# Shaping a nanobody interface against a bacterial integrase

The starting design was a 125-residue nanobody (VHH): QVQLVESGGGLVQTGGSLRLSCAASGRTENIVLMGWFRQAPGKEREFVSSIPIGGDIEFYANSVKGRFTISRDNAKNTVYLQMNSLKAEDTAVYYCAAVELKEPTPRTLKAKVYWGQGTQVTVSS

Its target was a bacterial integrase, or possibly one domain of it: MTKAETERHLRGIYFEWIRENRDTSEKELSFHGYICHLPNFSAFRFGAARDYQQTAMWVREWNEQLGISS

Predicted complex (target, then binder):
């Protein structure tokens, strides 16, 4: 996958995941743990940034879009 | 259901080394990730390093790459953070964290984060 494809894919996953995890603390960390568990994790691409930092940046952006505090 | 106990903090000179340990106990079978965060006075808690359980890919913050190494002893349910070439900027309380996944539905897993009590690392010049 490309970075752009990874972002779109993970956004879809996050928007579904958050339905069960709105009250979960530390959403950046817990979502990082969730995606590392997925069988297709090795196909994800994060560009020059490490997957945690890029994932954390995306989660912060998506939380703003959803009106969710982390 | 999960307890995390950190150890290994202390006072060390710039350029020195410390090794932190975090032992997990309780119902640990659904932990998928363990890691380290740190918080200096007046600052937000920041990511340091993490290691997925069952994998051998480690993650690091840019500020610690090349100096810190995370590792895991599966038999002891323990993760380690080897900290070398310590700088004053590394002074903080270091917290162990663990991510547990639960299966509330077949498609999504509810997550829970556990924290240790923290261990102080102080780097003096």
């Amino acid at each position: 996958m490309t970075k752009a494809e990874t972002e779109r894919h993970l956004r879809g996953i996050y928007f579904e995941w958050i339905r069960e995890n709105r009250d979960t603390s530390e959403k950046e960390l817990s979502f990082h743990g969730y995606i590392c568990h997925l069988p297709n994790f090795s196909a994800f691409r994060f560009g020059a940034a490490r997957d945690y930092q890029q994932t954390a940046m995306w989660v912060r952006e998506w939380n703003e879009q959803l009106g969710i505090s982390s | 259901q999960v307890q995390l106990v950190e150890s290994g903090g202390g006072l060390v000179q710039t350029g020195g080394s410390l090794r932190l340990s975090c032992a997990a106990s309780g119902r640990t079978e659904n932990i998928v990730l363990m890691g380290w965060f740190r918080q200096a006075p007046g600052k937000e808690r920041e990511f340091v390093s993490s290691i997925p359980i069952g994998g051998d890919i480690e993650f690091y913050a840019n500020s610690v790459k090349g100096r810190f190494t995370i590792s895991r002893d599966n038999a002891k349910n323990t993760v380690y953070l080897q900290m070398n070439s310590l700088k004053a900027e590394d002074t903080a309380v270091y917290y162990c964290a663990a991510v547990e996944l639960k299966e509330p539905t077949p498609r999504t897993l509810k997550a829970k984060v556990y924290w240790g009590q923290g261990t102080q690392v102080t780097v003096s010049s």

Every structure and outcome here was computed rather than measured, with effects on binding judged from how a structure prediction model rated the interface. Numbering runs sequentially along each chain, not by an antibody scheme.

The nanobody lay across the target helix running from Leu29 to His37, touching it with all three binding loops (CDRs) and part of the framework. On one side, CDR2 and nearby framework residues reached target Phe41 and the stretch from Arg50 to Tyr52. On the other, CDR3 met target Trp17, Glu20 and Asn21. Each variant was built on, and compared with, the best design so far, called the parent.

## Packing around the central helix

The first variant combined L101P, P104L and V113I in CDR3. Leu101 had rested on target Tyr34 and His37, and Val113 on target Glu26, Leu29 and Ser30, while Pro104 had no lasting contact. The variant underperformed the parent by a wide margin in silico and could not be placed reliably on the target. Moving a proline may have reshaped the loop, although no single substitution could be blamed.

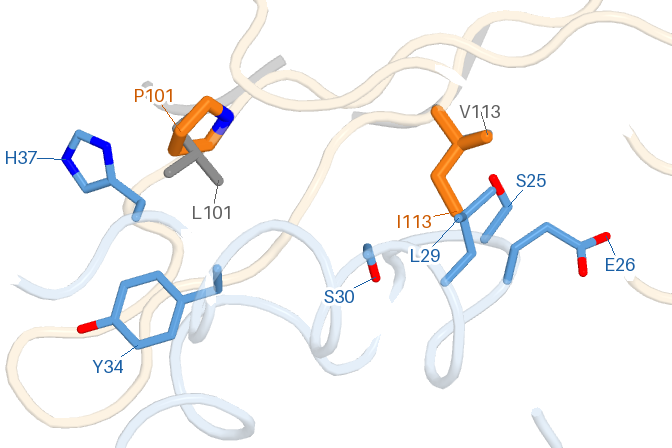
V113I and L101P near target Glu26, Leu29, Tyr34 and His37, with the variant laid onto the parent's pose (old side chains gray, new ones orange, target residues blue). Only one of the repeated predictions is pictured each time, with dashes for its possible hydrogen bonds; the discussion ignores those that don't recur across predictions.

V113I appeared again with F59E and R107G. In CDR2, Phe59 had lain against target His32, Cys36, Phe41 and Asp51, while Arg107 of CDR3 only grazed target Glu16 and Tyr34. This combination underperformed in silico. Glu59 lay along target Arg50 to Tyr52 and hydrogen-bonded to the Asp51 backbone. Losing aromatic packing and bringing two carboxylates together probably cost more than that bond returned.

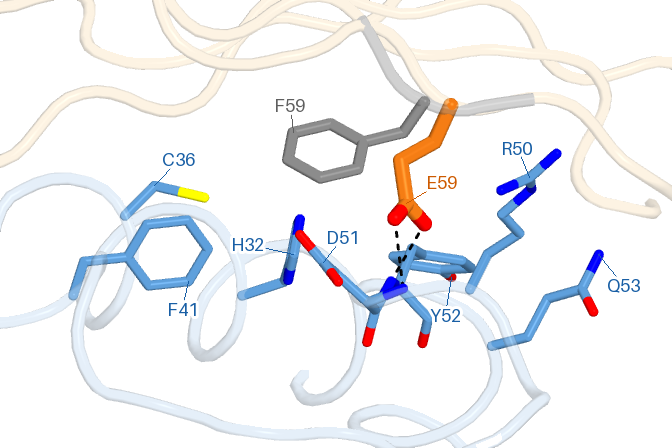
F59E among target His32, Cys36, Phe41, Arg50, Asp51 and Tyr52.

V113L alone lengthened the binder side chain that sat on target Glu26, Leu29 and Ser30. In silico, the parent outperformed it. Leu113 kept the first two contacts but lost Ser30, and binder Phe59 came away from target Cys36. The extra bulk may have disturbed the seating of the whole nanobody.

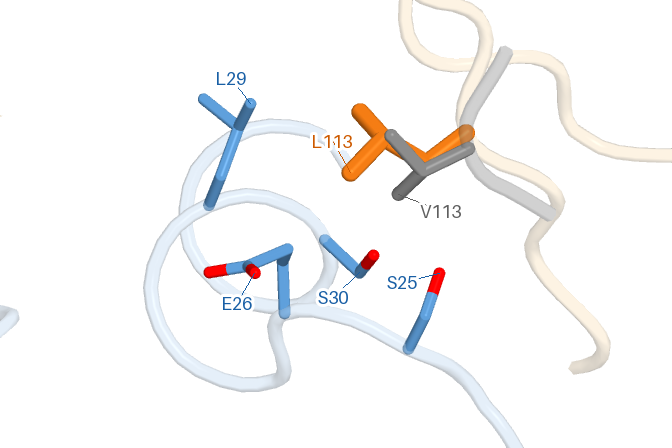
V113L beside target Ser25, Glu26, Leu29 and Ser30.

L33V, F59L and L101S each shrank a side chain on the central helix. Leu33 of CDR1 had covered target His32 and Gly33, with binder Phe59 and Leu101 nearby on target Cys36 and Tyr34, respectively. The variant underperformed in silico and adopted a different pose: Val33 met target Ile13, Leu59 met target Met1, Glu5, His9 and Phe44, and Ser101 moved to target Trp17, Glu20 and Asn21. Together, the larger side chains had apparently helped specify the original orientation.

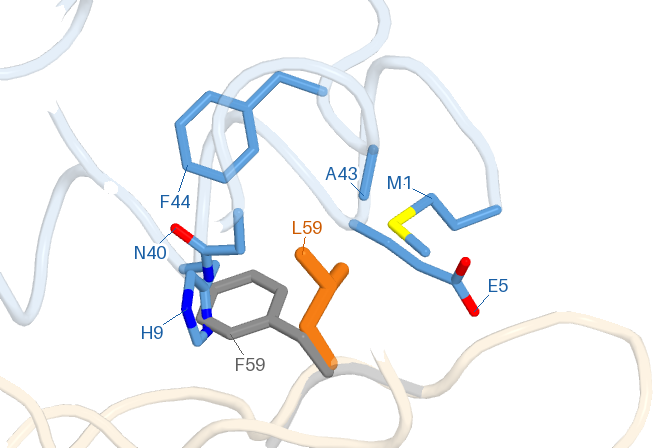
F59L near target Met1, Glu5, His9 and Phe44, with the parent laid onto the new pose.

## The flanks of the helix

T105N changed a CDR3 threonine that only brushed target Glu20. The variant roughly matched the parent in silico and was not carried forward. Asn105 settled against Glu20, but exchanging small polar residues at this edge seemed to matter little.

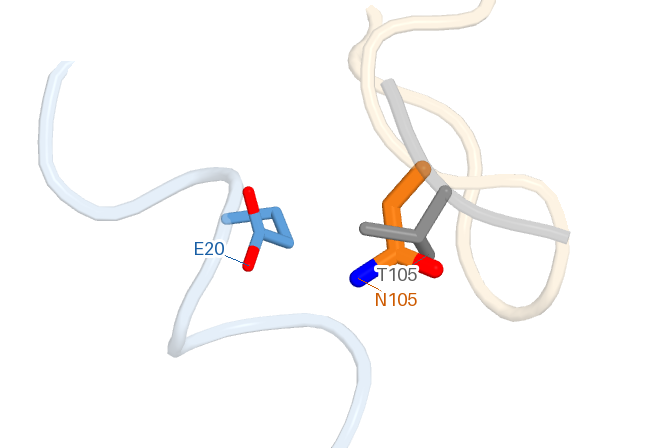
T105N next to target Glu20.

Next, F59M and L101F altered the binder's packing against target Cys36 and Phe41 on one flank and Tyr34 and His37 on the other, while T105I replaced the threonine near target Glu20. The result underperformed severely in silico, and no dependable pose emerged. All three new residues were hydrophobic, which suggested that greasiness alone was not enough without a matching shape.

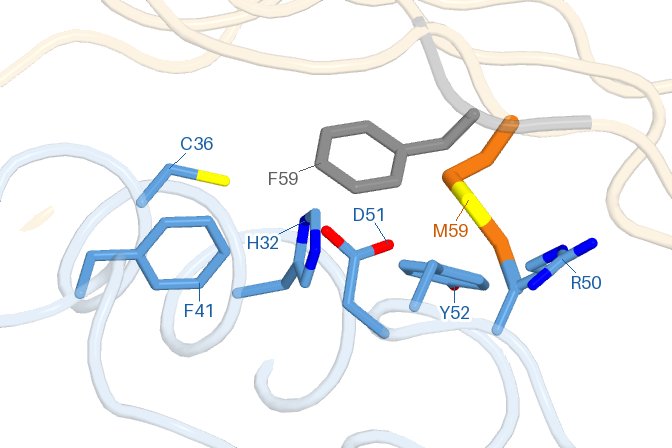
F59M with target His32, Cys36, Phe41 and Asp51.

L101Y, T108H and A111L enlarged three CDR3 residues. Leu101 had touched target Tyr34 and His37, and Thr108 target Trp17 and Glu20. Ala111 had sat against target Ser30, its backbone hydrogen-bonded to target Asn21 and Thr24. In silico this variant greatly underperformed, leaving its placement uncertain. A backbone held so close may have left little room for leucine at 111, though that substitution was not isolated.

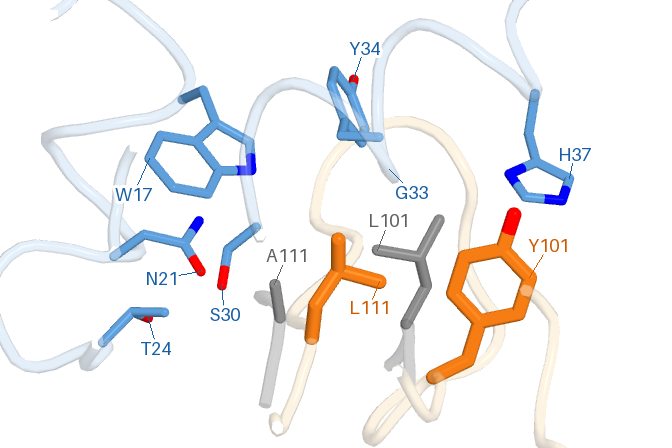
A111L and L101Y near target Asn21, Thr24, Ser30, Tyr34 and His37.

G55R added a long, positively charged side chain to a CDR2 position that had made no consistent contact. It outperformed the parent in silico. Arg55 hydrogen-bonded to the backbone of target Cys36 and Leu38 and leaned on Phe41, although binder Lys110 lost its bond to the target Glu20 backbone. Carbonyls at the end of a helix often lack partners, and the guanidinium group probably supplied one. The G55R variant became the parent.

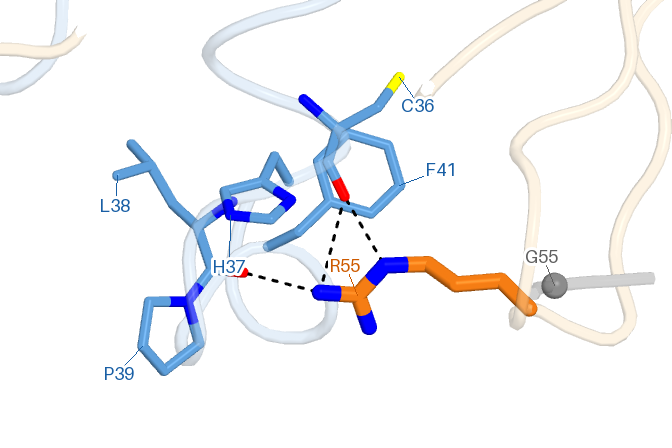
G55R beside target Cys36, His37, Leu38 and Phe41.

S50A, V99N and A111Y were made on this background. Ser50 of CDR2 had lightly touched target His32, Val99 of CDR3 had covered target Leu29, Ser30 and Gly33, and Ala111 still adjoined target Ser30. The parent far outperformed this variant in silico. Without a trustworthy pose the cause remained open, but burying a polar amide at 99 and crowding position 111 were both plausible.

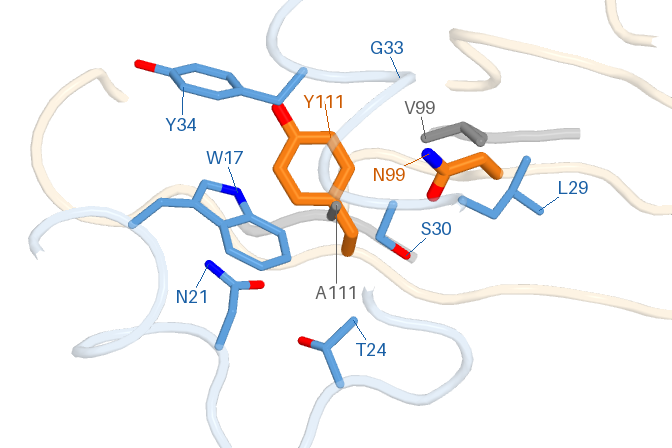
A111Y and V99N with target Asn21, Thr24, Leu29, Ser30 and Gly33.

Another variant joined V32T and P52A to V113L. Val32 of CDR1 had contacted target Gly33 and His37, Pro52 of CDR2 target Cys36, and Val113 the other end of the same helix. It underperformed heavily in silico and gave no convincing complex. Because V113L alone had been milder on the earlier parent, a more polar residue at 32 or a looser CDR2 probably added to the loss.

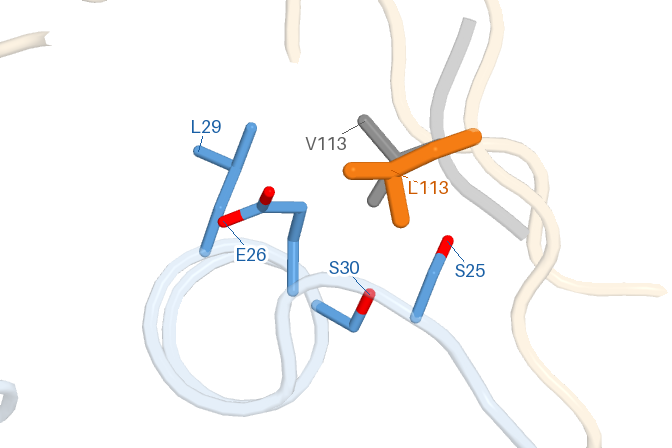
V113L and the neighbouring target residues Glu26, Leu29 and Ser30.

R55M, T105S and T108Y replaced the arginine bonded to the target backbone at Cys36 and Leu38, along with both threonines near target Glu20. This set underperformed in silico. Met55 rested on target His37 without those bonds, Ser105 made no persistent contact, and Tyr108 merely skimmed target Tyr34. Methionine's side chain cannot donate hydrogen bonds, so the result was consistent with a polar role for Arg55.

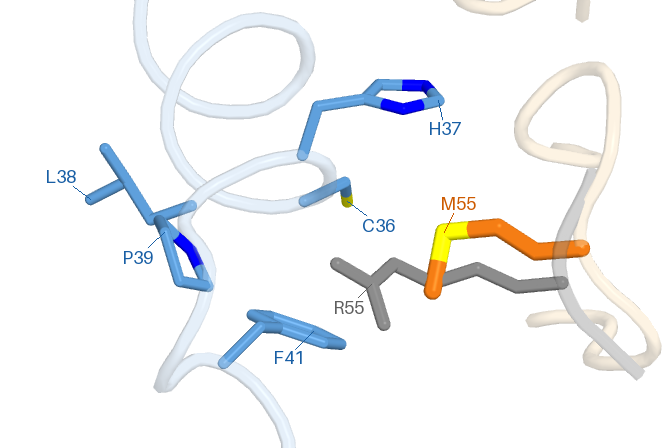
R55M near target Cys36, His37, Leu38 and Phe41.

F59Q, L101P and T108H changed the binder residues lying on target Cys36, Phe41 and Asp51, on Tyr34 and His37, and on Trp17 and Glu20, respectively. The variant underperformed sharply in silico, with no reliable docking arrangement. Loss of the aromatic ring and a proline constraint in CDR3 could each have contributed.

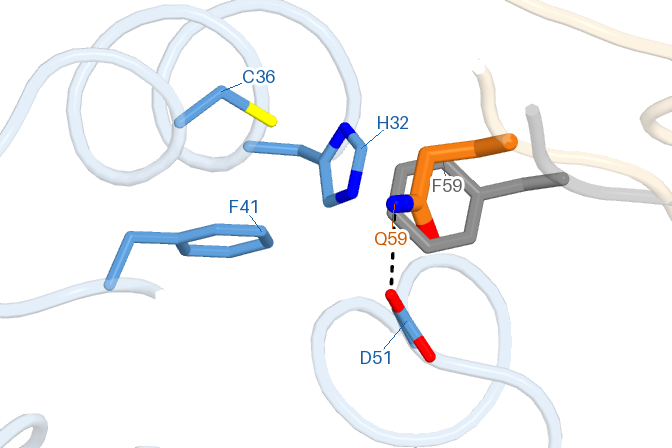
F59Q among target His32, Cys36, Phe41 and Asp51.

V113I was then tested alone, adding one carbon to the binder side chain facing target Glu26, Leu29 and Ser30. It underperformed the parent in silico. Ile113 touched the same residues, so the contacts did not explain the loss. Taken with V113L, however, the result suggested a site sized for valine.

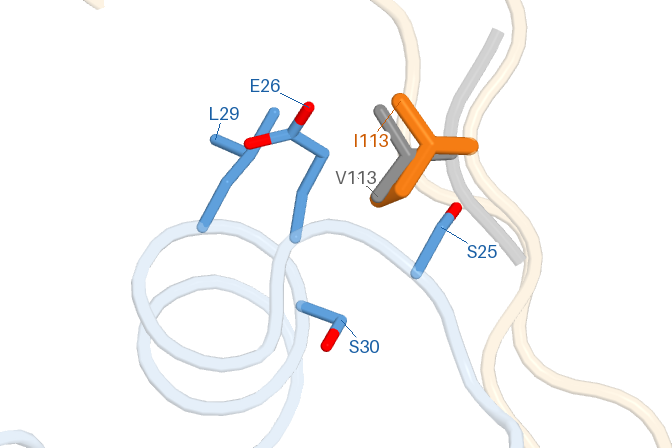
V113I against target Glu26, Leu29 and Ser30.

V32L, F59L and V113I exchanged one hydrophobic residue for another opposite target His37, Phe41 and Leu29, respectively. In silico the combination underperformed drastically, and its pose was unresolved. The loss exceeded that from V113I alone, implying that shape also mattered at binder position 32, position 59 or both.

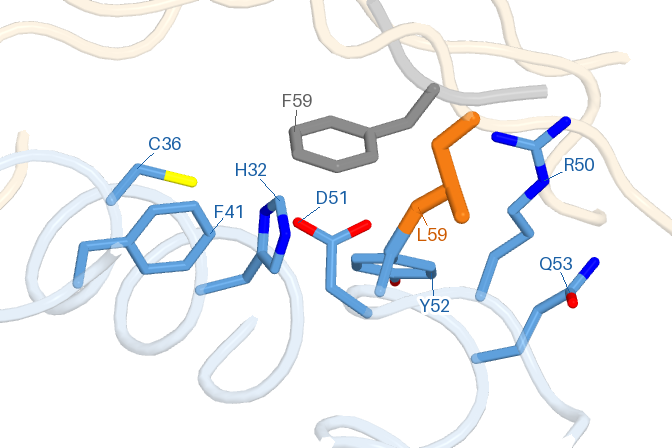
F59L with target His32, Cys36, Phe41 and Asp51.

## CDR3 and the surface between target Glu20 and Tyr34

V99I, R107W and L109F added bulk to CDR3. Val99 had lain on target Leu29, Ser30 and Gly33, while Leu109 pressed against target Tyr34 and Arg107 just reached it. The variant underperformed by a large margin in silico. Phe109 kept Tyr34 and gained backbone hydrogen bonds to target Trp17 and Asn21, but Trp107 remained peripheral and Ile99 lost target Ser30. Binder Val32 and Arg55 also lost packing, though these shifts did not clearly account for so large a drop.

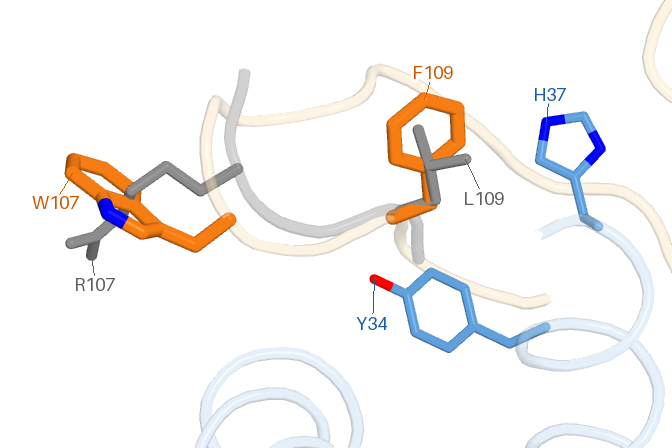
L109F and R107W near target Tyr34 and His37.

L101E, T108R and L109V put charges in place of the binder leucine on target Tyr34 and His37 and the threonine on target Trp17 and Glu20, and shortened the other leucine on Tyr34. Together they outperformed the parent in silico. Arg108 formed a salt bridge with target Glu16 and lay against Glu20, despite the nearby target Arg19. Glu101 and Val109 both retained Tyr34, and the Val109 backbone bonded to target Asn21. Charge pairing with this acidic patch was a likely benefit, but the credit could not be divided. All three substitutions were carried forward.

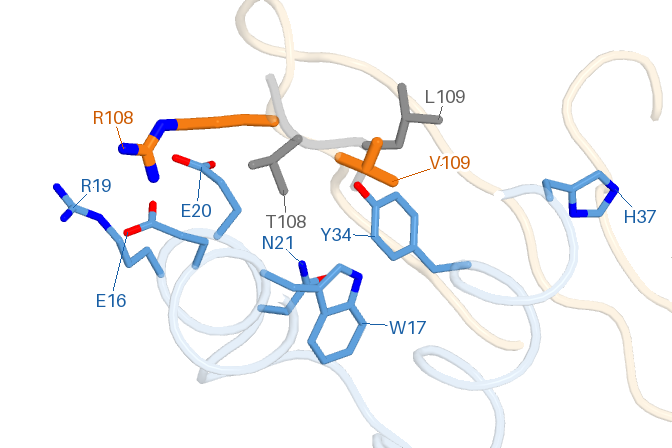
L109V and T108R with target Glu16, Arg19, Glu20, Asn21 and Tyr34.

E103P, P104I and K110R followed in the same loop. Glu103 had made no stable contact and Pro104 had scarcely reached target Glu20, whereas Lys110 paired with target Asp23 and had regained its bond to the Glu20 backbone. In silico this variant outperformed its parent and replaced it. Ile104 lay on Glu20, and Arg110 kept the backbone bond while moving the salt bridge to Glu20. Elsewhere, binder Leu33 and Ser50 renewed contact with target His32. Pro103 stayed clear of the target but may have stiffened the loop, and the set as a whole probably enclosed Glu20 better.

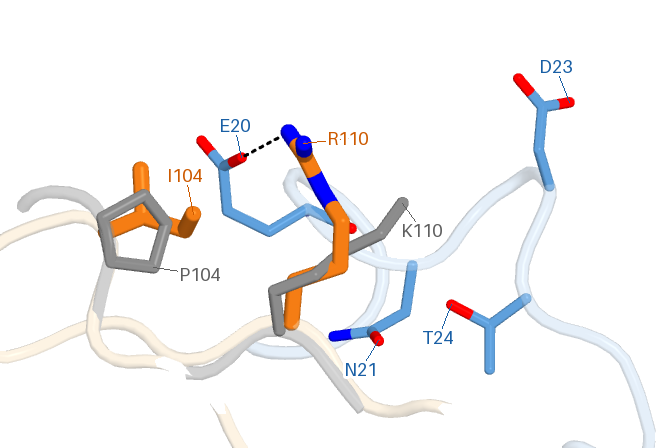
K110R and P104I beside target Glu20, Asn21, Asp23 and Thr24.

## The two ends of the central helix

R55Q, R107K and V113Y were introduced into the new parent. There, Arg55 had bonded to the target Cys36 backbone, Arg107 had glanced off target Tyr34, and Val113 had rested on target Glu26 and Leu29. The variant underperformed steeply in silico and could not be positioned with confidence. Tyrosine was probably too large for a site that had disfavored leucine and isoleucine, and removing Arg55 may have compounded the problem.

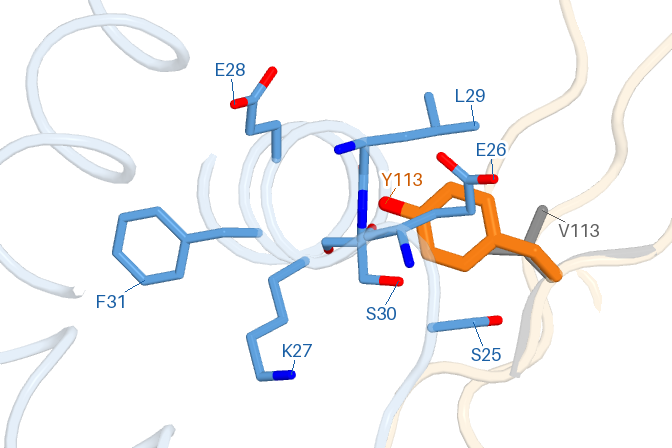
V113Y along target Ser25 to Phe31, with the variant laid onto the parent's pose.

V32A, P52S and V113D also affected both ends. The Val32 backbone had bonded to target His37, Pro52 had covered target Cys36, and Val113 had met target Glu26 and Leu29. The parent outperformed this variant in silico by a wide margin. Ala32 kept its bond, but Ser52 made only faint contact, and binder Leu33 and Ser50 lost target His32. Asp113 gained hydrogen bonds to target Ser25 and the Glu26 backbone, yet gave up Leu29 and sat near the Glu26 carboxylate. Lost packing and charge repulsion probably outweighed the gains, which included a salt bridge from binder Arg45 to target Glu26.

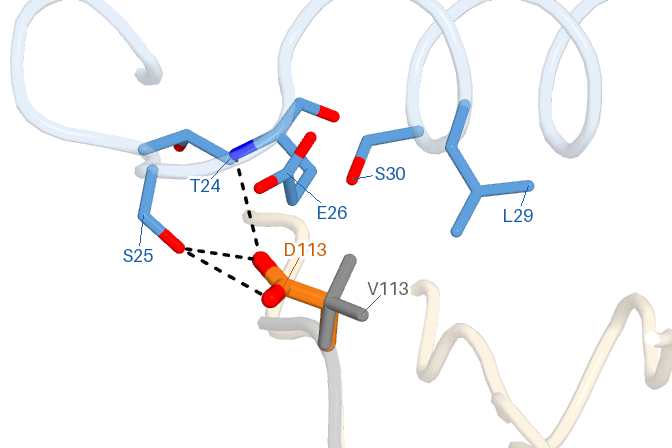
V113D near target Ser25, Glu26 and Leu29.

## The complete interface

The best design carried G55R, L101E, E103P, P104I, T108R, L109V and K110R. It far outperformed the starting design in silico, and its interface was predicted with confidence.

Its sequence was: QVQLVESGGGLVQTGGSLRLSCAASGRTENIVLMGWFRQAPGKEREFVSSIPIGRDIEFYANSVKGRFTISRDNAKNTVYLQMNSLKAEDTAVYYCAAVEEKPITPRRVRAKVYWGQGTQVTVSS

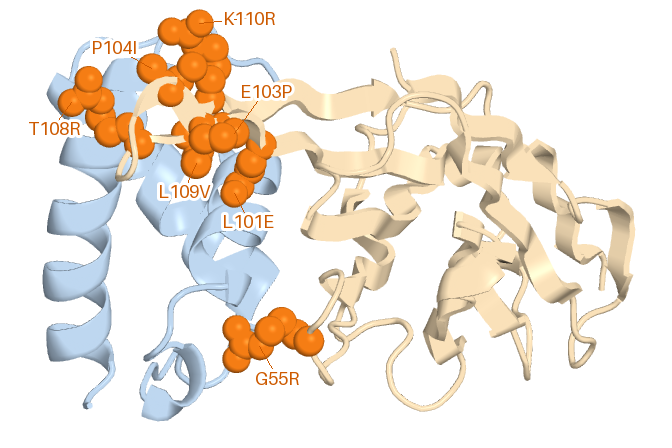
The whole final complex, with the target pale blue, the binder pale orange and the side chains that differ from the start shown as orange spheres.

The predictions favored a closely fitted, largely hydrophobic core around the target's central helix. Binder Leu33, Pro52, Phe59, Val99 and Val113 supplied it, supported by framework Phe37, Phe47 and Trp115, with hydrogen bonds from Ser50 and the backbones of Val32 and Ala111. The evidence was clearest at 113, where valine outperformed both leucine and isoleucine as single substitutions. The apparent preferences for phenylalanine at 59 and a small residue at 111 rested only on combined substitutions.

Around that core, the predictions favored long, positively charged hydrogen-bond donors. Arg55, the only gain isolated to one substitution, reached the target backbone at Cys36. In the final model, binder Arg108 and Arg110 both formed salt bridges with target Glu20, with Ile104 alongside, while Glu101 and Val109 covered target Tyr34. Position 101 therefore did not have to be hydrophobic.

The computed results argued against added bulk at binder positions 111 and 113, acidic residues facing target Asp51 or Glu26, and trimming several core side chains at once. Predicted binding improved when the core was preserved and the surrounding loops were matched to the target's exposed backbone and acidic patch.